Designing a helical minibinder against ThsB

A tryptophan on one of the target's helices marked the binding site, with a methionine, a phenylalanine and an arginine further along the same surface. The target was the TIR-like domain protein ThsB, from the bacterial Thoeris antiphage system. Nothing here was tested at the bench: all structures and all effects on binding came from computation.

Target sequence: MIVHTVKIGSKTSDPRPFREHKLIYVGCAVSDIRYRDMLMNGSHRWALYSEPTIDFITVDRDGKTWPQYRQIVADKIRDADGVMIIVSGNTLSDPLVQWEIRCAVSNDLPITGVDVGRCAKENIPNDLKGKMIRFGWEWFAKFFNGL

Starting minibinder, 94 residues: QALVAFVRYALNLFRSGAVSEEDDIEFFYGASRDGINWYERQLRRLQRRARSSGGSSRRERRRIREMEEELEEARRIFAQLTEAYAAARRRAHQ

Each design was compared with the parent sequence, meaning the best one found up to that point. Mutations always refer to the binder.

Design 1. Tyr9Ile, Leu13Ala and Phe28Leu together were predicted to diminish binding greatly. In the parent sequence, these residues of the first two helices had covered the target's Arg34, Tyr35, Asp37, Met38 and Asn41. The variant could not be placed reliably. Three smaller side chains probably left that patch underfilled, although their separate effects were unknown.

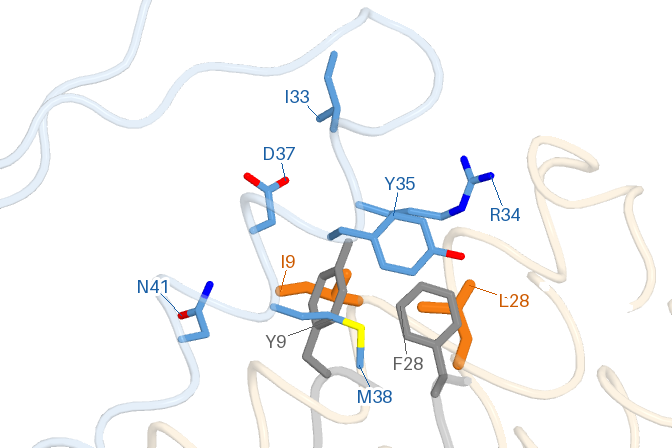
Tyr9Ile and Phe28Leu near target Arg34, Tyr35, Asp37 and Met38, with old side chains gray, new ones orange and target residues blue. Dashes in these pictures mark polar contacts in a single prediction; the discussion ignores those that don't recur across predictions.

Design 2. With Asp24Ile, predicted affinity fell sharply. The aspartate, on helix 2, had formed a salt bridge with target Arg34 and a hydrogen bond to target Tyr35. Isoleucine can make neither, which plausibly explained why no dependable binding position emerged.

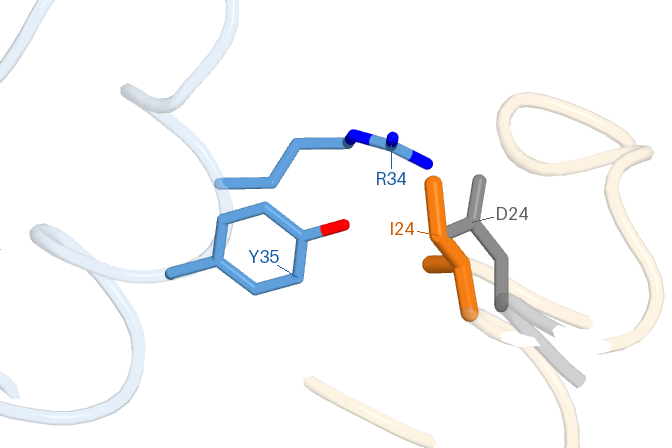
Asp24Ile laid onto the earlier pose, beside target Arg34 and Tyr35.

Design 3. Leu3Ile left predicted affinity about level, and the parent sequence stayed. Both isomers rested against target Trp137 from the start of helix 1, suggesting that this contact tolerated either branching pattern.

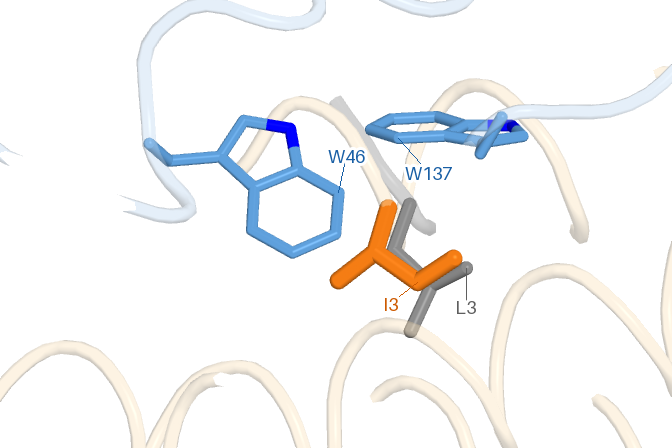
Leu3Ile with target Trp46 and Trp137.

Design 4. Phe27Tyr was expected to be a much weaker binder. The phenylalanine on helix 2 had nestled among the target's Tyr35, Val116 and Phe135, whereas the variant's placement was uncertain. The added hydroxyl may have been too bulky or too polar for that hydrophobic pocket.

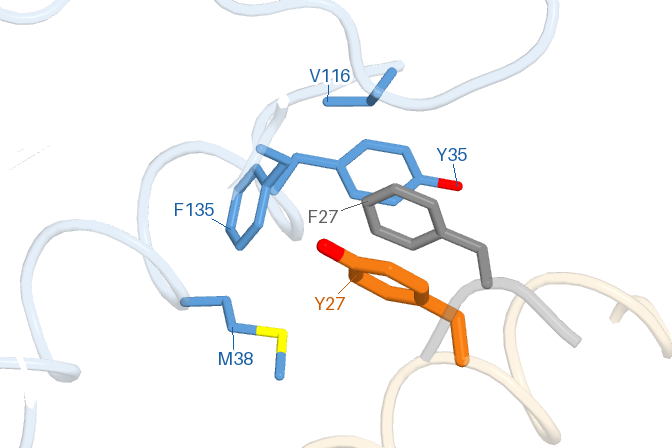
Phe27Tyr among target Tyr35, Met38, Val116 and Phe135.

Design 5. Ala5Met scored much like the parent sequence and was not kept. On helix 1, alanine had grazed target Asn41 and Gly42, and the longer methionine merely grazed Asn41. Elsewhere, binder Arg63 came near the similarly charged target Arg45, with no evident net cost.

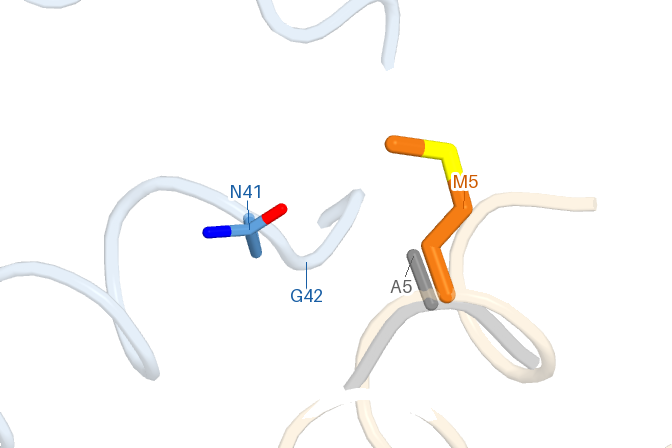
Ala5Met beside target Asn41 and Gly42.

Design 6. Glu60Arg made no appreciable difference to predicted binding and was set aside. Neither residue at this helix 3 position kept a lasting contact with the target, presumably why even a charge reversal mattered so little.

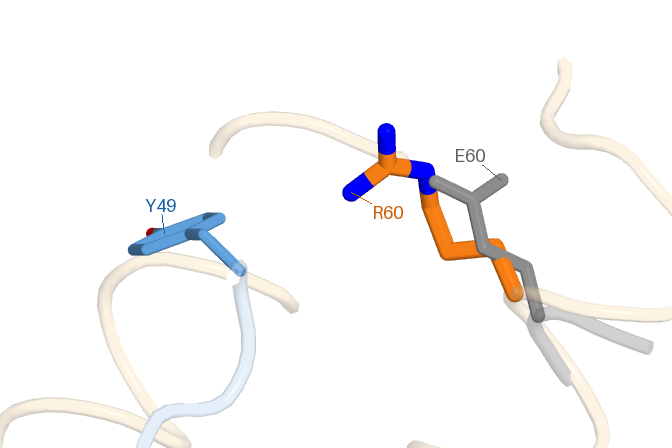
Arg and Glu side chains of Glu60Arg, shown with target Tyr49.

Design 7. Predicted affinity held steady with Arg63Leu, so the parent sequence remained. The arginine on helix 3 had only brushed the target loop at Ala47, Leu48 and Tyr49. Leucine made no persistent contact, and apparently little was lost.

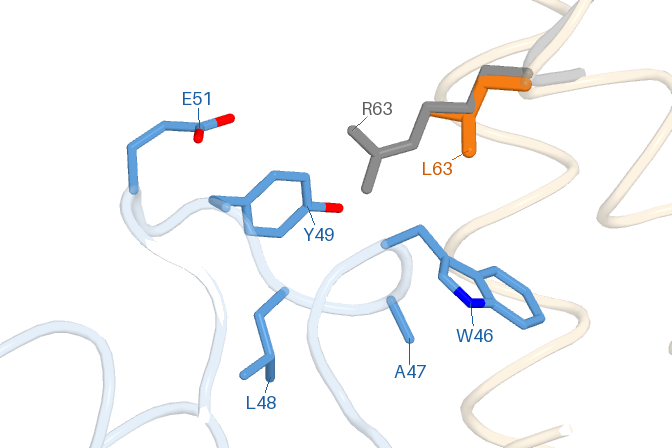
Arg63Leu by the target loop containing Ala47, Leu48 and Tyr49.

Design 8. Ala10Val was far inferior by the score. Alanine on helix 1 had touched target Met38 only lightly, yet the valine variant yielded no trustworthy complex. So slight a contact did not explain the result; perhaps the branched side chain crowded its neighbours or destabilized the helix.

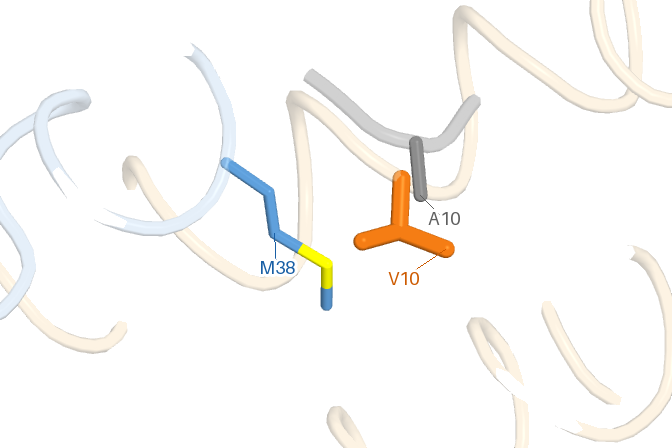
Ala10Val next to target Met38.

Design 9. The combination of Phe28Leu, Tyr39Phe and Met67Arg caused a large fall in predicted affinity. Binder Phe28 had lain against target Arg34, Tyr35 and Met38, binder Tyr39 against Trp137, and binder Met67 at the fringe of Leu48. No reliable pose remained. Phe28Leu had also appeared in design 1, making it a suspect, but it was never tested alone.

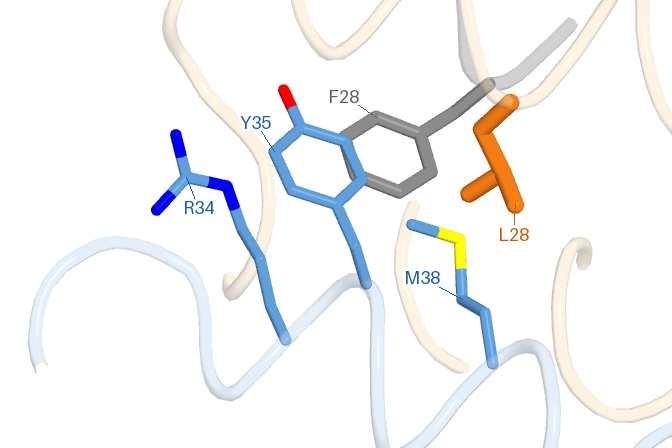
Phe28Leu with target Arg34, Tyr35 and Met38.

Design 10. Phe6Leu, Phe27Tyr and Leu46Met gave what was expected to be a far weaker binder. The two phenylalanines had flanked target Phe135, and binder Leu46 had leaned on target Tyr49. The variant's position was unresolved. Phe27Tyr alone had already produced such a loss, so little could be learned about the other two mutations.

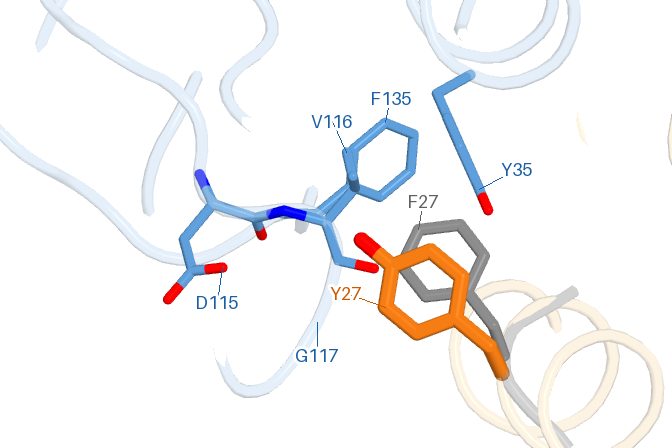
Phe27Tyr laid onto the earlier pose, near target Tyr35, Val116 and Phe135.

Design 11. Ala5Thr, Phe6Trp and Asp24Trp were predicted to diminish binding severely. The binder shifted: its Trp6 met target Val30 and Pro95 instead of Met38, Phe135 and Trp137, while its Thr5 and Trp24 found no stable partners. Besides the Asp24 salt bridge, binder Leu3 lost target Trp137, and binder Ala18 lost its backbone hydrogen bond to Arg34. Two bulky indoles may not have fitted the original interface, though no single mutation could be blamed.

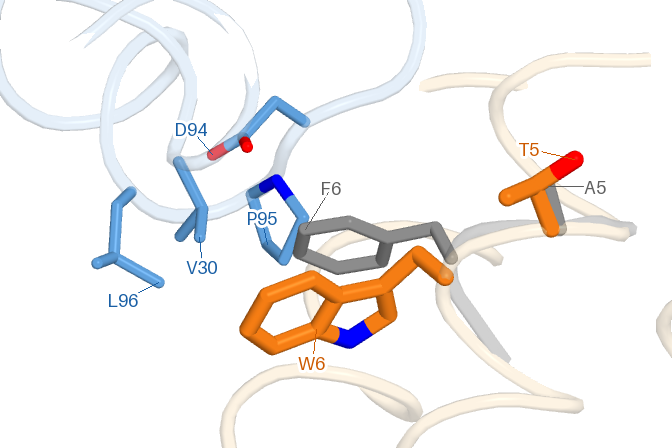
Phe6Trp and Ala5Thr, with the old binder laid onto the new pose, near target Val30 and Pro95.

Design 12. Phe6Leu by itself sent predicted affinity steeply down. From helix 1, the phenylalanine had spanned the target's Met38, Phe135 and Trp137; with leucine, the model found no convincing arrangement. Hydrophobicity alone seemed insufficient, and the ring's size and flat shape probably mattered.

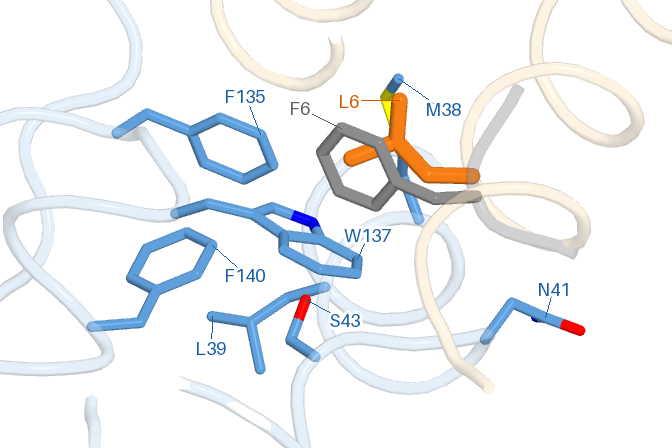
Phe6Leu laid onto the earlier pose, among target Met38, Phe135 and Trp137.

Design 13. Gly35Ala was predicted to boost binding and became the parent sequence. Glycine on helix 2 had scarcely reached target Trp137, whereas alanine packed against it. The added methyl group likely filled a small gap, and alanine also generally stabilizes a helix better than glycine.

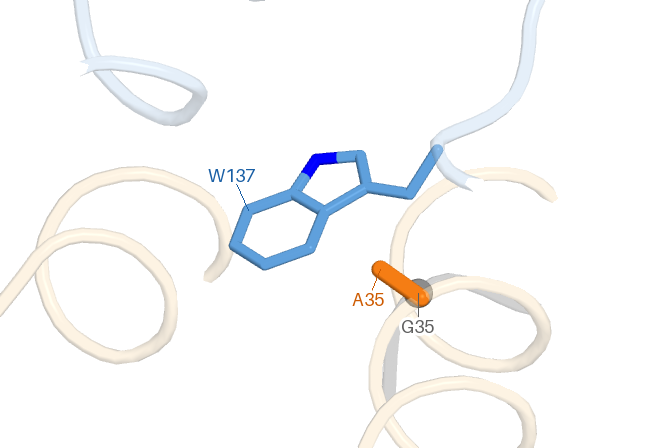
Gly35Ala beside target Trp137.

Design 14. Trp38Lys proved far inferior by the score. In the new parent sequence, this helix 2 tryptophan had contacted the target's Trp46, Trp137, Glu138 and Ala141. The variant adopted a different pose, with lysine against target Leu92. A flexible, charged chain apparently could not replace the broad ring, even with a target glutamate nearby.

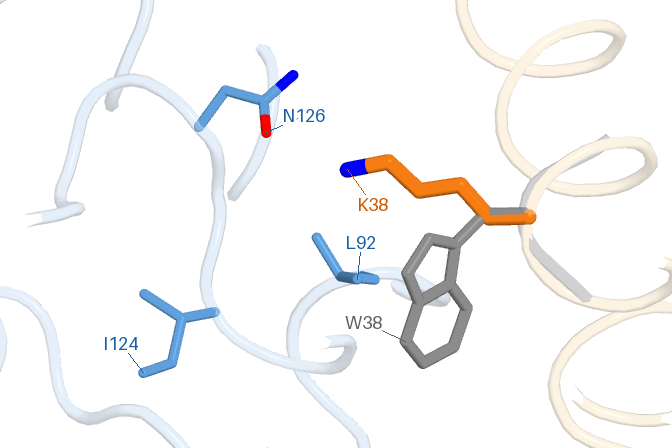
Trp38Lys, with the old binder laid onto the new pose, near target Leu92, Ile124 and Asn126.

Design 15. Predicted affinity rose with Tyr39Val, Arg45Glu and Glu60Gln, and all three joined Gly35Ala in the parent sequence. On helix 2, valine kept the tyrosine's contact with target Trp137 and added Tyr49. Binder position 45 had no lasting target contact before or after, and position 60 lost a faint one with Tyr49. Binder Trp38 exchanged target Trp46 for Tyr49, binder Ala5 reached His44, and binder Arg63 hydrogen-bonded to the backbone of Leu48. The smaller valine may have let the target loop settle closer, but the gain belonged to the three mutations jointly.

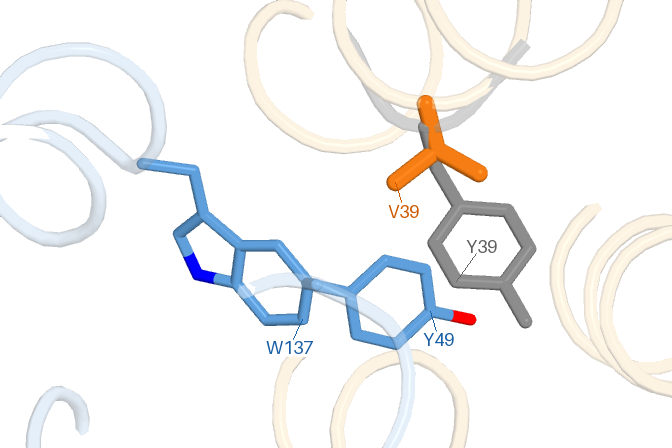
Tyr39Val with target Tyr49 and Trp137.

Design 16. Met67Gln was expected to be a weaker binder. Methionine on helix 3 had by now packed against target Leu48 and Tyr49, and glutamine retained only Tyr49. Binder Arg63 lost its hold on Leu48, and binder Trp38 lost Tyr49. A salt bridge gained between binder Arg41 and target Glu138 did not compensate, suggesting that the loop preferred a nonpolar partner here.

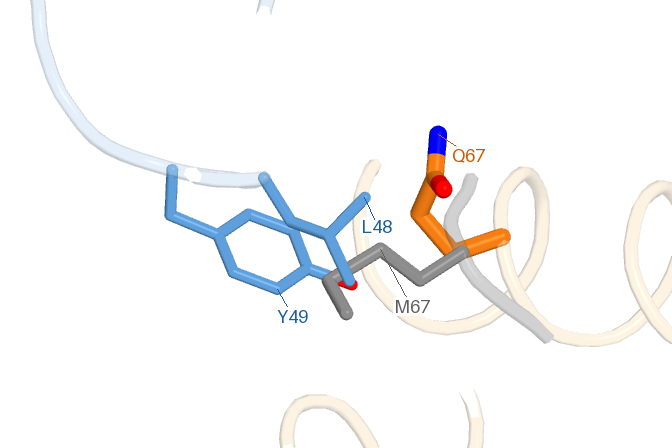
Met67Gln beside target Leu48 and Tyr49.

Design 17. Val39Ala lowered predicted affinity. Alanine met target Trp46 in place of valine's partners, Tyr49 and Trp137. Binder Ala2 gained contacts with target Gly42 and Ser43, and binder Trp38 with Ala47, but the Ala5, Trp38 and Arg63 packing against His44, Tyr49 and Leu48, respectively, disappeared. A lone methyl was probably too small to support the earlier arrangement.

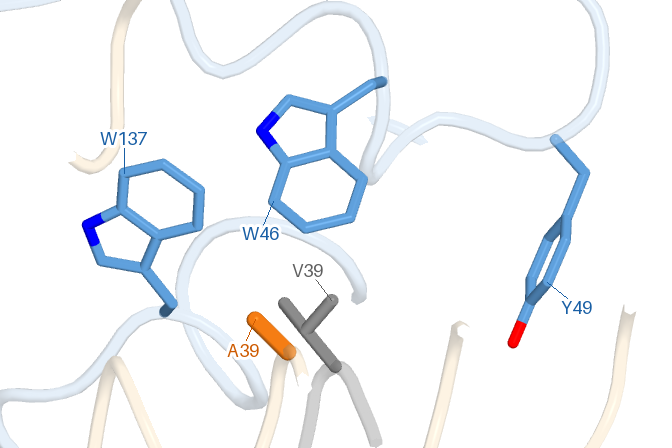
Val39Ala among target Trp46, Tyr49 and Trp137.

The best overall was design 15, carrying Gly35Ala, Tyr39Val, Arg45Glu and Glu60Gln. It was far superior to the starting binder by the score, and its interface was modelled with confidence.

Final sequence: QALVAFVRYALNLFRSGAVSEEDDIEFFYGASRDAINWVERQLRELQRRARSSGGSSRRQRRRIREMEEELEEARRIFAQLTEAYAAARRRAHQ

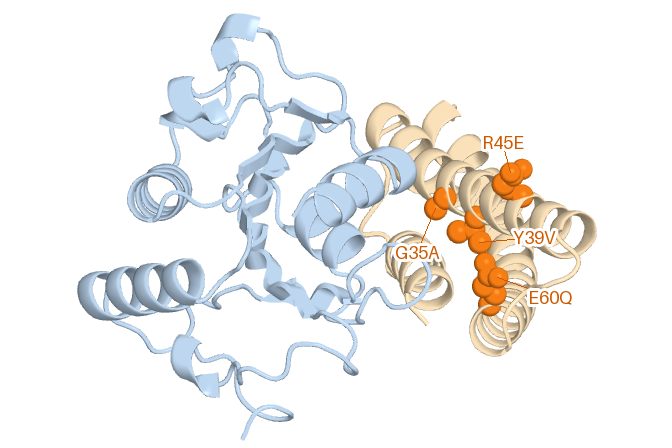
The final complex, with the target pale blue, the binder pale orange and side chains that differ from the start as orange spheres.

The predictions favored a close-fitting aromatic core: binder Phe6 against target Met38, Phe135 and Trp137, binder Phe27 against Tyr35, Val116 and Phe135, and binder Trp38 against Tyr49, Trp137, Glu138 and Ala141. Target Arg34 was best served by an acidic residue at binder position 24, with Tyr9, Leu13 and Phe28 covering that target helix, although those three were changed only in combinations.

Around target Trp137, the predictions preferred alanine to glycine at binder position 35 and valine to alanine at 39, and accepted leucine or isoleucine at 3. At the target's Leu48 and Tyr49, they favored nonpolar Met67 over glutamine. The tested single mutations at binder positions 5, 60 and 63 mattered little, though Arg63 later gained a hydrogen bond. The changes to avoid, by these predictions, were removing the ring at 6 or 38, adding a hydroxyl at 27, replacing the charge at 24 with a hydrophobic group, and enlarging Ala10 to valine.